Side chains at the interface of a minibinder and a phage connector protein

The surface covered by this binder is mostly helical, with leucines, threonines and a valine lying among arginines and tyrosines. It belongs to the phage gp6-like head-tail connector protein from Pseudovibrio.

The target sequence is: MSLIELEEVKQHLSISHSYDDVLLTSLIRTAETYAGRYLRCDFGVEFPDGVAEPIKTALSIHIHALYRGRSGETSTGTARLPPGYEVMMAPYRNLAG

The starting design, a 90-residue minibinder, is: SNLVDELSAALDRERARDPGPAERRVLDAVRTLLSNFVAVGFSLDEIAANLEPVAAQIRKSPDVEASPELRRLVAEIERLIRAQRRAAAQ

Folding the sequences together gives this model.
């Protein structure tokens, strides 16, 4: 189910406290849901032994961006994906046709 | 009004009551999560699915037993999830 562990995320984000564990857990779920839709992929079926490291890196980049913007105030309403996300995900995105 | 509009309004109403620190932290966390769901482009069905574990976590919190405000918020989240699931099934 989980593609990346809370402890992995906390290491990537240099978080040593537990105050945001509930928020971070929810952000992990958000990023994994988004990634499945982005790749058009059921990770349990396509990666039964776990996802490749570039996918974990993309998840971490995405979670970091969501965490840093936790005030939720954007004037445009649509968040852009962090630049590294698309690069990391590109090899795994199936092309239509 | 859709799930996002209704939950935003509920969060605004509870915030306007000038709640205590514990209630404010929960309200702000739910606001942050809702804003992130919208920002990543989730459908209303995806938002409902991602709110379900959040509501369960709030209900288990010791703060909820002492706070009618938090019980009201959780009940509203749960109601909105059910309403969204009914709309999607039609």
């Amino acid at each position: 189910m989980s593609l990346i562990e809370l402890e992995e995320v906390k290491q990537h984000l240099s978080i040593s406290h537990s105050y945001d564990d509930v928020l971070l857990t929810s952000l992990i779920r958000t990023a994994e849901t988004y990634a499945g839709r982005y790749l058009r992929c059921d990770f349990g079926v396509e990666f039964p032994d776990g996802v490749a490291e570039p996918i974990k890196t993309a998840l971490s980049i995405h979670i970091h961006a969501l965490y840093r913007g936790r005030s939720g105030e954007t004037s445009t309403g649509t968040a852009r994906l962090p630049p590294g996300y698309e690069v990391m995900m590109a090899p795994y995105r199936n092309l239509a046709g | 009004s859709n799930l996002v509009d209704e939950l935003s309004a509920a969060l605004d109403r509870e915030r306007a009551r000038d709640p205590g620190p514990a209630e404010r932290r929960v309200l702000d966390a739910v606001r942050t999560l809702l804003s992130n769901f919208v920002a990543v482009g989730f459908s209303l069905d995806e938002i409902a699915a991602n709110l379900e574990p959040v509501a369960a976590q709030i209900r288990k919190s010791p703060d909820v037993e002492a706070s009618p405000e938090l019980r009201r918020l959780v009940a509203e989240i749960e109601r909105l999830i059910r309403a969204q699931r009914r709309a999607a099934a039609q």

All structures and changes in binding described here are computed, not measured in the laboratory. The binder meets the target with helices 2 and 3 and the loop between them. Each variant is made from the running best and compared with it.

The first mutation, V40F, replaces a helix 2 valine that touches target Thr30, Tyr34 and Leu66 and makes a backbone hydrogen bond to Arg37. Its predicted effect on binding is strongly favorable, and it is carried forward. The ring lies against target Thr30 and Tyr34, and the binder shifts, giving up some contacts while bringing its Val26 and Ala29 onto target Val22. The gain may reflect both the larger nonpolar surface and the new seating.

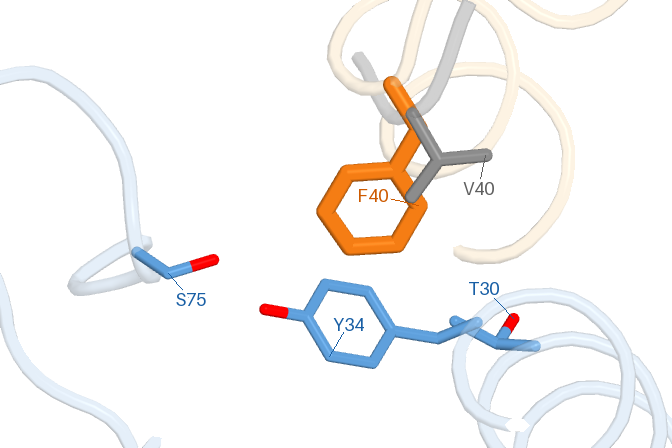
V40F near target Thr30 and Tyr34, with the old binder laid onto the new pose, the old side chain gray, the new one orange and target residues blue. The close-ups each come from a single predicted structure, whose polar contacts are dashed; the discussion ignores those that don't recur across predictions.

P53A changes a helix 3 proline that rests on target Arg29. The prediction is much worse binding. No reliable placement of the binder emerges. Proline may supply a useful contact with the arginine, or a local helix shape that alanine does not reproduce.

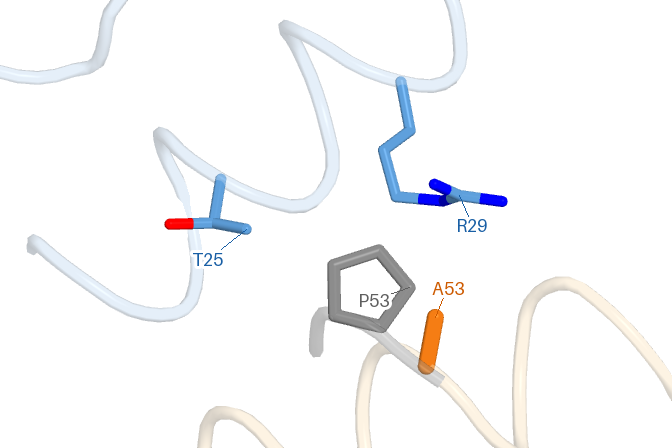
P53A beside target Thr25 and Arg29.

N50E alters a helix 3 asparagine that lies against target Arg29 and hydrogen bonds to it. In the computation, the mutation appears to compromise binding severely. The pose is uncertain. Although glutamate could pair with arginine, it is longer and lacks the amide's hydrogen bond donor, so fit may matter more here than charge.

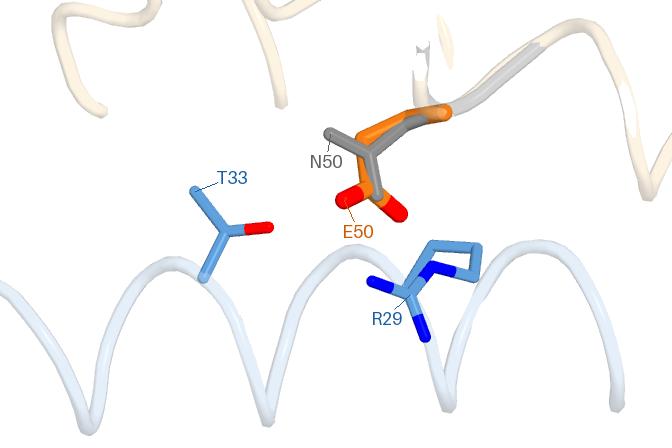
N50E overlaid on the earlier pose, near target Arg29 and Thr33.

F42H, E46Y and P53Y come together. The binder's loop residue Phe42 touches target Thr33 and Arg37, its Glu46 in helix 3 forms a salt bridge with Arg37, and its Pro53 meets Arg29. This variant is predicted to bind far less strongly. It has no dependable pose, and the loss cannot be assigned to any one mutation.

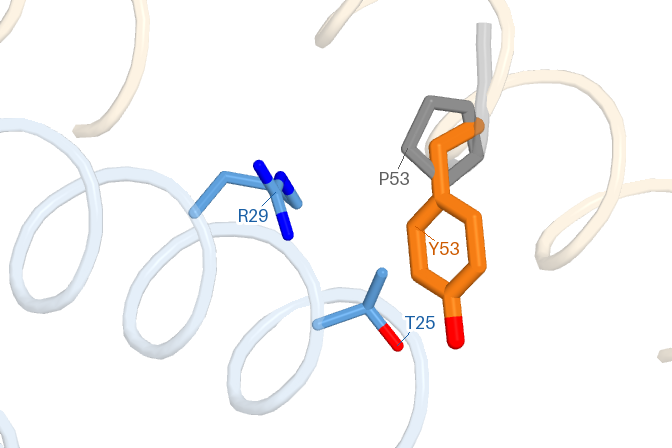
P53Y overlaid on the earlier pose, near target Thr25 and Arg29.

F42N alone exchanges the loop's ring, which covers target Thr33 and Arg37, for a small amide. Carrying it, the binder is expected to be much weaker than the running best. Its position is unresolved, but asparagine plausibly offers too little nonpolar surface to the threonine methyl group and the arginine's hydrocarbon stem.

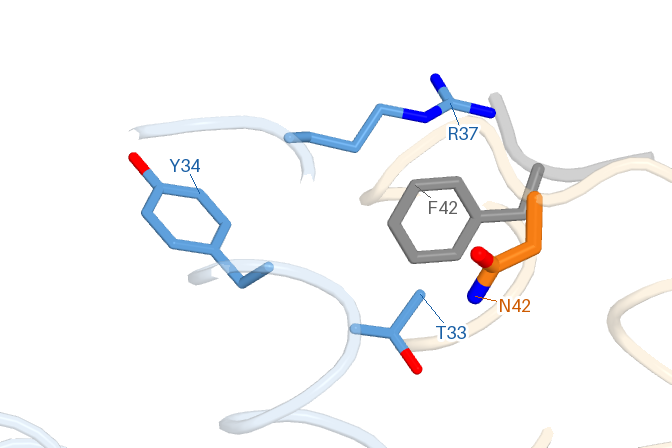
F42N on the earlier pose, with target Thr33, Tyr34 and Arg37.

The next variant combines V30Y, F37R and N50E. In binder helix 2, Val30 grazes target Ser26 and Phe37 lies across Arg29, Thr30 and Thr33, while binder Asn50 bonds to Arg29. The combination produces far looser modelled binding, with no settled pose. An arginine facing target Arg29 may be repelled, although N50E is damaging even alone.

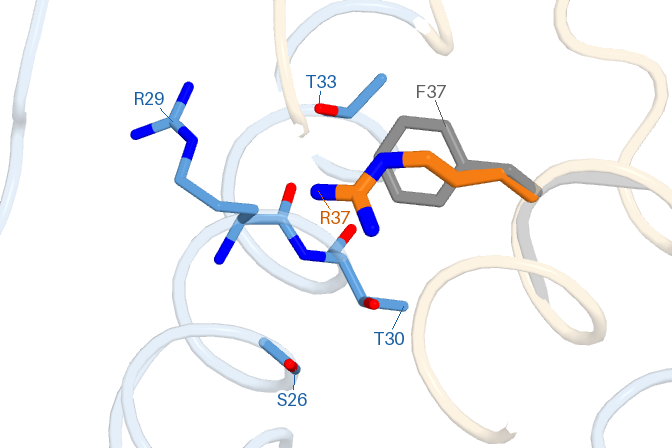
F37R on the earlier pose, among target Ser26, Arg29, Thr30 and Thr33.

V26A, F42L and E46R affect, respectively, a helix 2 contact with target Val22, the loop's packing against Thr33 and Arg37, and the salt bridge to Arg37. Their predicted effect is highly detrimental. The binder cannot be placed with confidence. Reversing the charge opposite Arg37 is a plausible cause, but two nonpolar side chains also shrink.

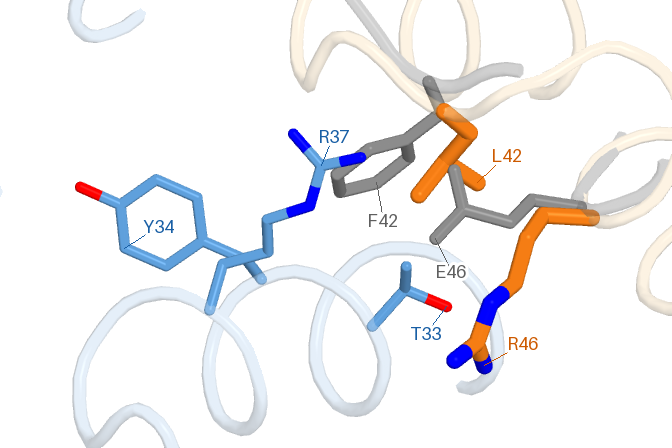
F42L and E46R on the earlier pose, beside target Thr33, Tyr34 and Arg37.

N50V puts a branched, nonpolar side chain in place of the amide that bonds to target Arg29. The computed verdict is much worse, and the pose is again undefined. Valine's side chain cannot form hydrogen bonds, which, taken with the glutamate result, suggests a need for a compact polar group.

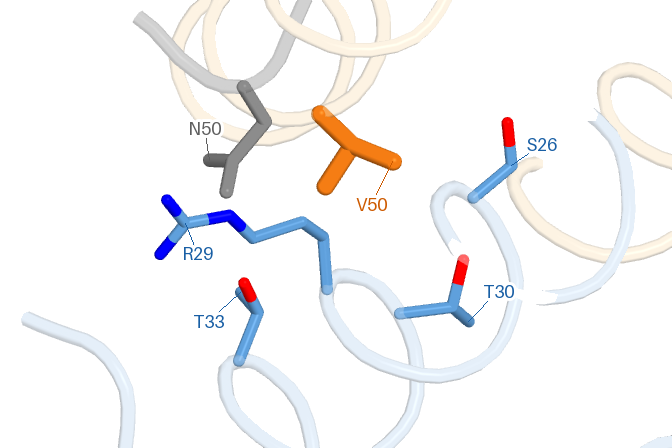
N50V among target Ser26, Arg29, Thr30 and Thr33.

R25N, N36D and Q57R span both contact helices. Binder Arg25 leans on target Tyr19, binder Asn36 on Thr30, and binder Gln57 on Asp21, Val22 and Thr25. As modelled, the set appears to weaken binding greatly. Each mutation alters charge, and without a trustworthy pose or single variants their effects cannot be separated.

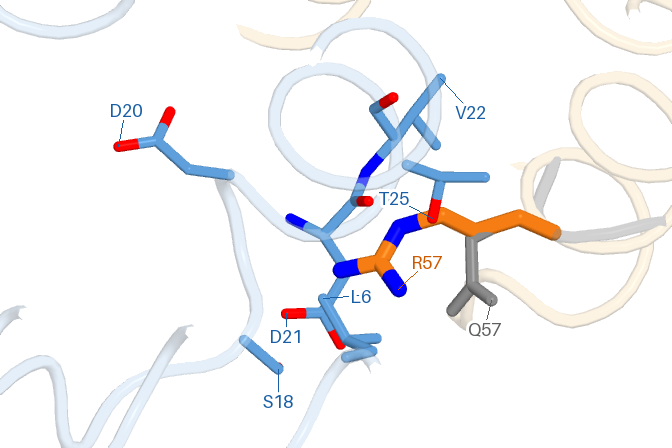
Q57R on the earlier pose, with target residues including Asp21, Val22 and Thr25.

F42W enlarges the aromatic side chain that sits against target Thr33 and Arg37. The variant is expected to bind much less strongly, and no clear binding arrangement is found. Since asparagine also fares poorly, this site probably selects for size and shape as well as nonpolar character.

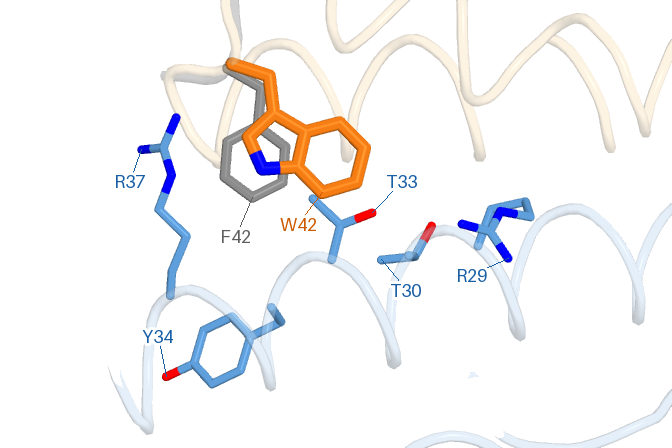
F42W on the earlier pose, with target residues including Thr33, Tyr34 and Arg37.

V54A trims a helix 3 valine that touches target Thr25 and Ser26. With it, the design is predicted to be a far weaker binder than the running best. The pose is unreliable, but removing two methyl groups may leave a gap between the facing helices.

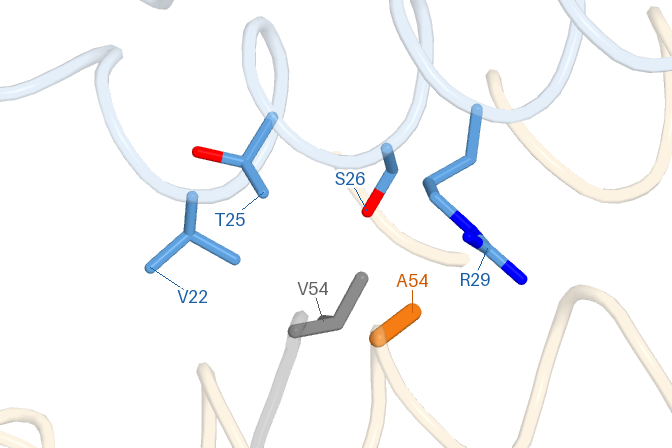
V54A near target Val22, Thr25, Ser26 and Arg29.

V54F replaces the same valine, over target Thr25 and Ser26, with a ring. It produces much tighter predicted binding and joins V40F in the running best. Phe54 contacts target Val22 and Ser26, and the pose shifts. Binder Leu33 gains target Leu23 and Leu27, and binder Asn36 gains Leu66, while binder Val26 and Ala29 leave Val22. The added bulk probably improves packing in this setting.

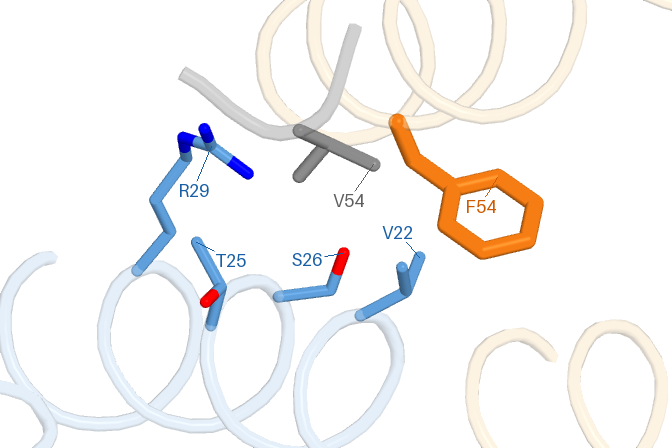
V54F near target Val22, Thr25, Ser26 and Arg29.

P62Y changes a binder loop proline that has no consistent contact with the target. The computed effect on binding is very unfavorable, and the binder finds no definite pose. The contacts do not explain this result.

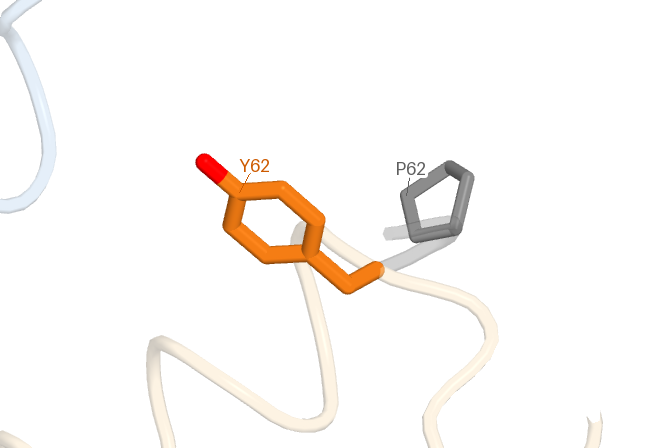
P62Y on the earlier pose, with no target residue close enough to draw.

E69V replaces a glutamate in binder helix 4, likewise without a lasting target contact. The prediction is far worse. Valine also stays off the target. Elsewhere, binder Gly41 gains a backbone hydrogen bond to target Arg37 and binder Arg25 leaves Tyr19, small changes that do not readily account for the loss.

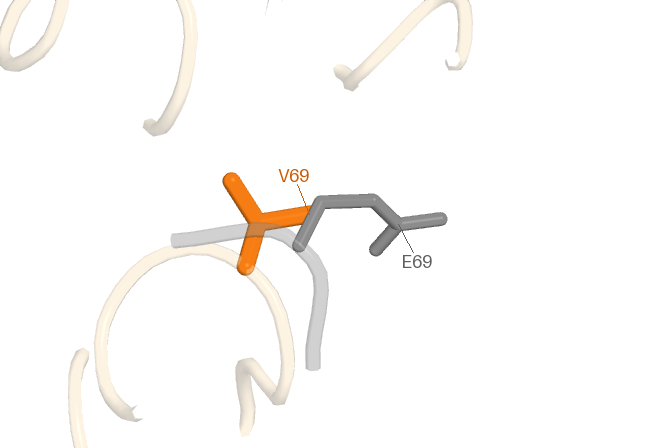
E69V, with no target residue close enough to draw.

L33G, F54V and P62Y are applied together. In the binder, Leu33 of helix 2 touches target Leu23, Ser26 and Leu27, Phe54 touches Val22 and Ser26, and Pro62 has no regular partner. In the computation, the trio appears to boost binding, and it becomes the running best. Gly33 only brushes target Ser26, the restored Val54 rests on Ser26, and Tyr62 grazes Val22. Binder Ala29 gains target Val22 and Leu23, and binder Thr32 gains Leu23, while contacts with target Ala79 and Leu81 are lost, as is that of binder Asn36 with Leu66. Removing the leucine may let helix 2 settle differently, but no variant isolates it. Each of the other two mutations is disfavored separately, so their effects seem to depend on context.

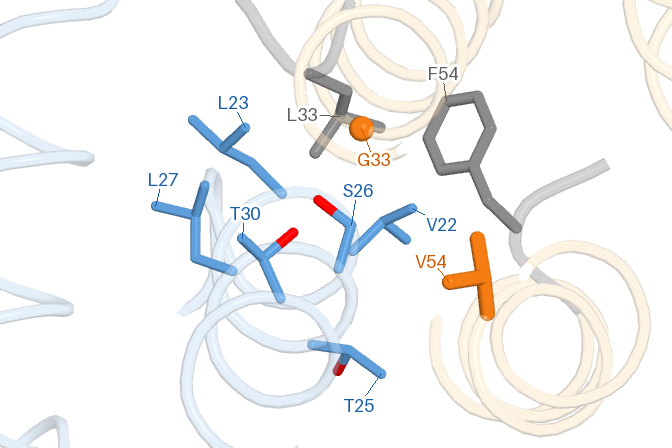
L33G and F54V, with target residues including Val22, Leu23, Ser26 and Leu27.

N50Y replaces an asparagine that now hydrogen bonds to both target Arg29 and Thr33. The variant is predicted to bind far less strongly. Tyrosine lies against target Ser26 and Arg29 but makes neither bond, and binder Phe40 loses target His62, Leu66 and its backbone bond to Arg37. New packing nearby apparently cannot compensate, again pointing to a site suited to a small amide.

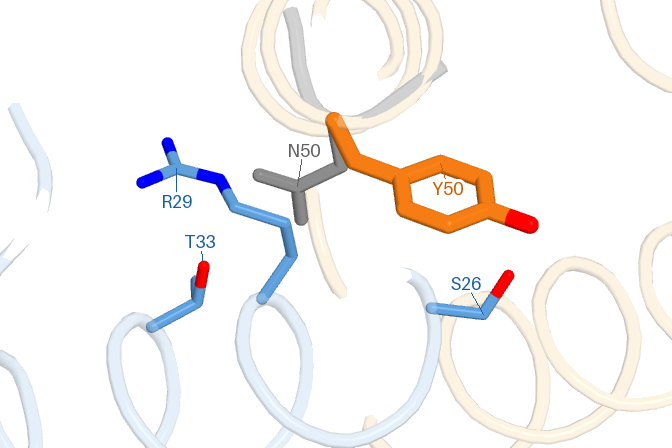
N50Y beside target Ser26, Arg29 and Thr33.

R25F changes a helix 2 arginine that touches target Tyr19 and forms a salt bridge with Asp20. Carrying it, the design is expected to bind about as well as the running best, which stays unchanged. Phenylalanine keeps the Tyr19 contact without the salt bridge, suggesting that the charge pair adds little or that the ring makes up for it.

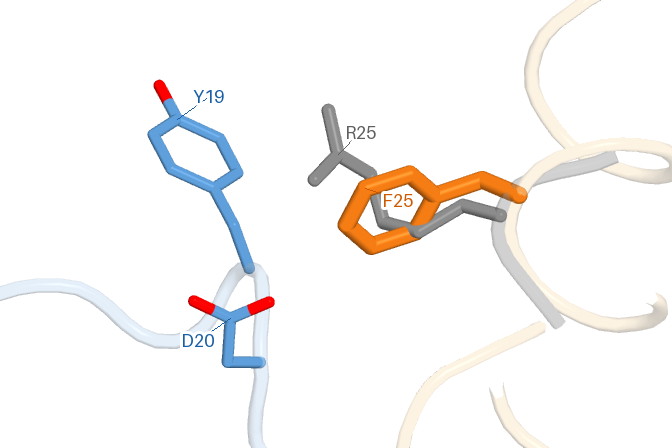
R25F beside target Tyr19 and Asp20.

F42A, N50Y and Q57H alter, in turn, the ring on target Thr30, Thr33 and Arg37, the amide bonded to Arg29 and Thr33, and the glutamine over Asp21, Val22 and Thr25. Together they produce much looser computed binding, with no credible pose. This agrees with the single mutations at binder positions 42 and 50, and leaves the histidine's role unknown.

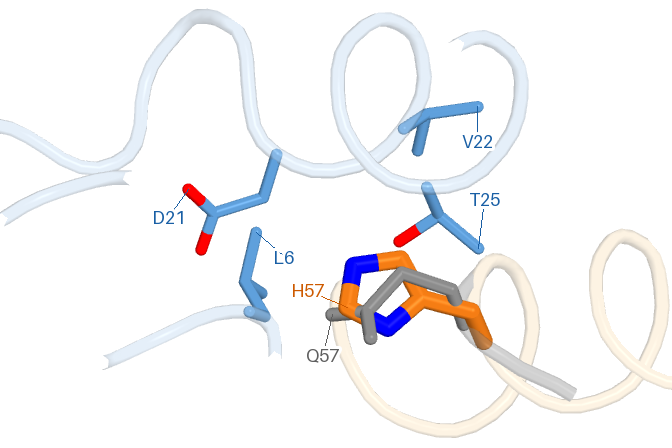
Q57H near target Leu6, Asp21, Val22 and Thr25.

E46R, Q57E and S61L run along binder helix 3, where Glu46 pairs with target Arg37, Gln57 covers Asp21, Val22 and Thr25, and Ser61 skims Asp21 and Val22. Their predicted effect is strongly detrimental. The pose is indeterminate, but repulsion is a reasonable inference, since arginine would face target Arg37 and glutamate would face Asp21.

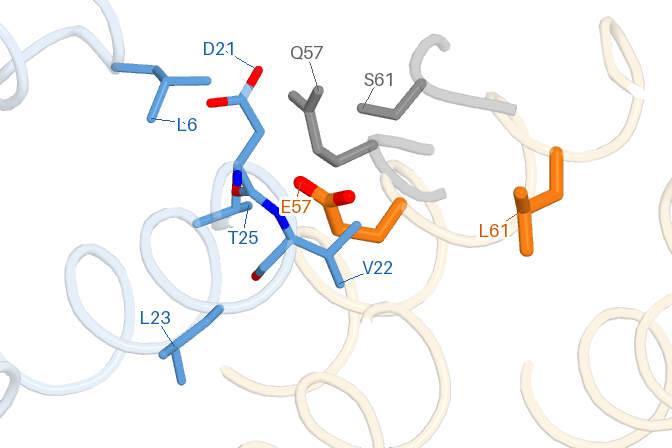
Q57E and S61L on the earlier pose, with target residues including Asp21, Val22 and Thr25.

The best design overall carries L33G, V40F and P62Y, with valine back at position 54, and is predicted to bind far better than the start through a confidently modelled interface.

Its sequence is: SNLVDELSAALDRERARDPGPAERRVLDAVRTGLSNFVAFGFSLDEIAANLEPVAAQIRKSYDVEASPELRRLVAEIERLIRAQRRAAAQ

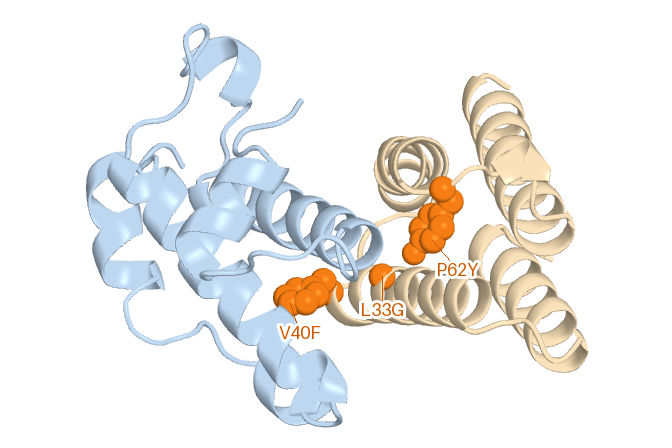
The final complex, with the target pale blue, the binder pale orange and side chains that differ from the start as orange spheres.

The predictions favor a binder with a cluster of phenylalanines at the end of helix 2 and in the adjoining loop. Phe40 covers target Thr30, Tyr34, His62 and Leu66, and Phe42 covers Thr30, Thr33 and Arg37. In helix 3, they favor the short amide of Asn50, bonded to target Arg29 and Thr33, and Pro53 against Arg29. Binder Phe37, the acidic Glu46 opposite target Arg37 and the neutral Gln57 near target Asp21 also seem worth keeping, though they are changed only in combinations.

Near target Val22, Leu23 and Ser26, the predictions support more than one packing arrangement. Binder position 54 prefers phenylalanine to valine when Leu33 is present, yet valine serves in the best design alongside Gly33 and Tyr62. Position 25 accepts arginine or phenylalanine. The changes to avoid, on these predictions, are alanine at 53 or 54, a smaller or larger side chain at 42, an acidic, nonpolar or bulky one at 50, and probably like charges facing target Arg37 or Asp21. Even positions with little or no target contact, such as 62 and 69, cannot be assumed free to change.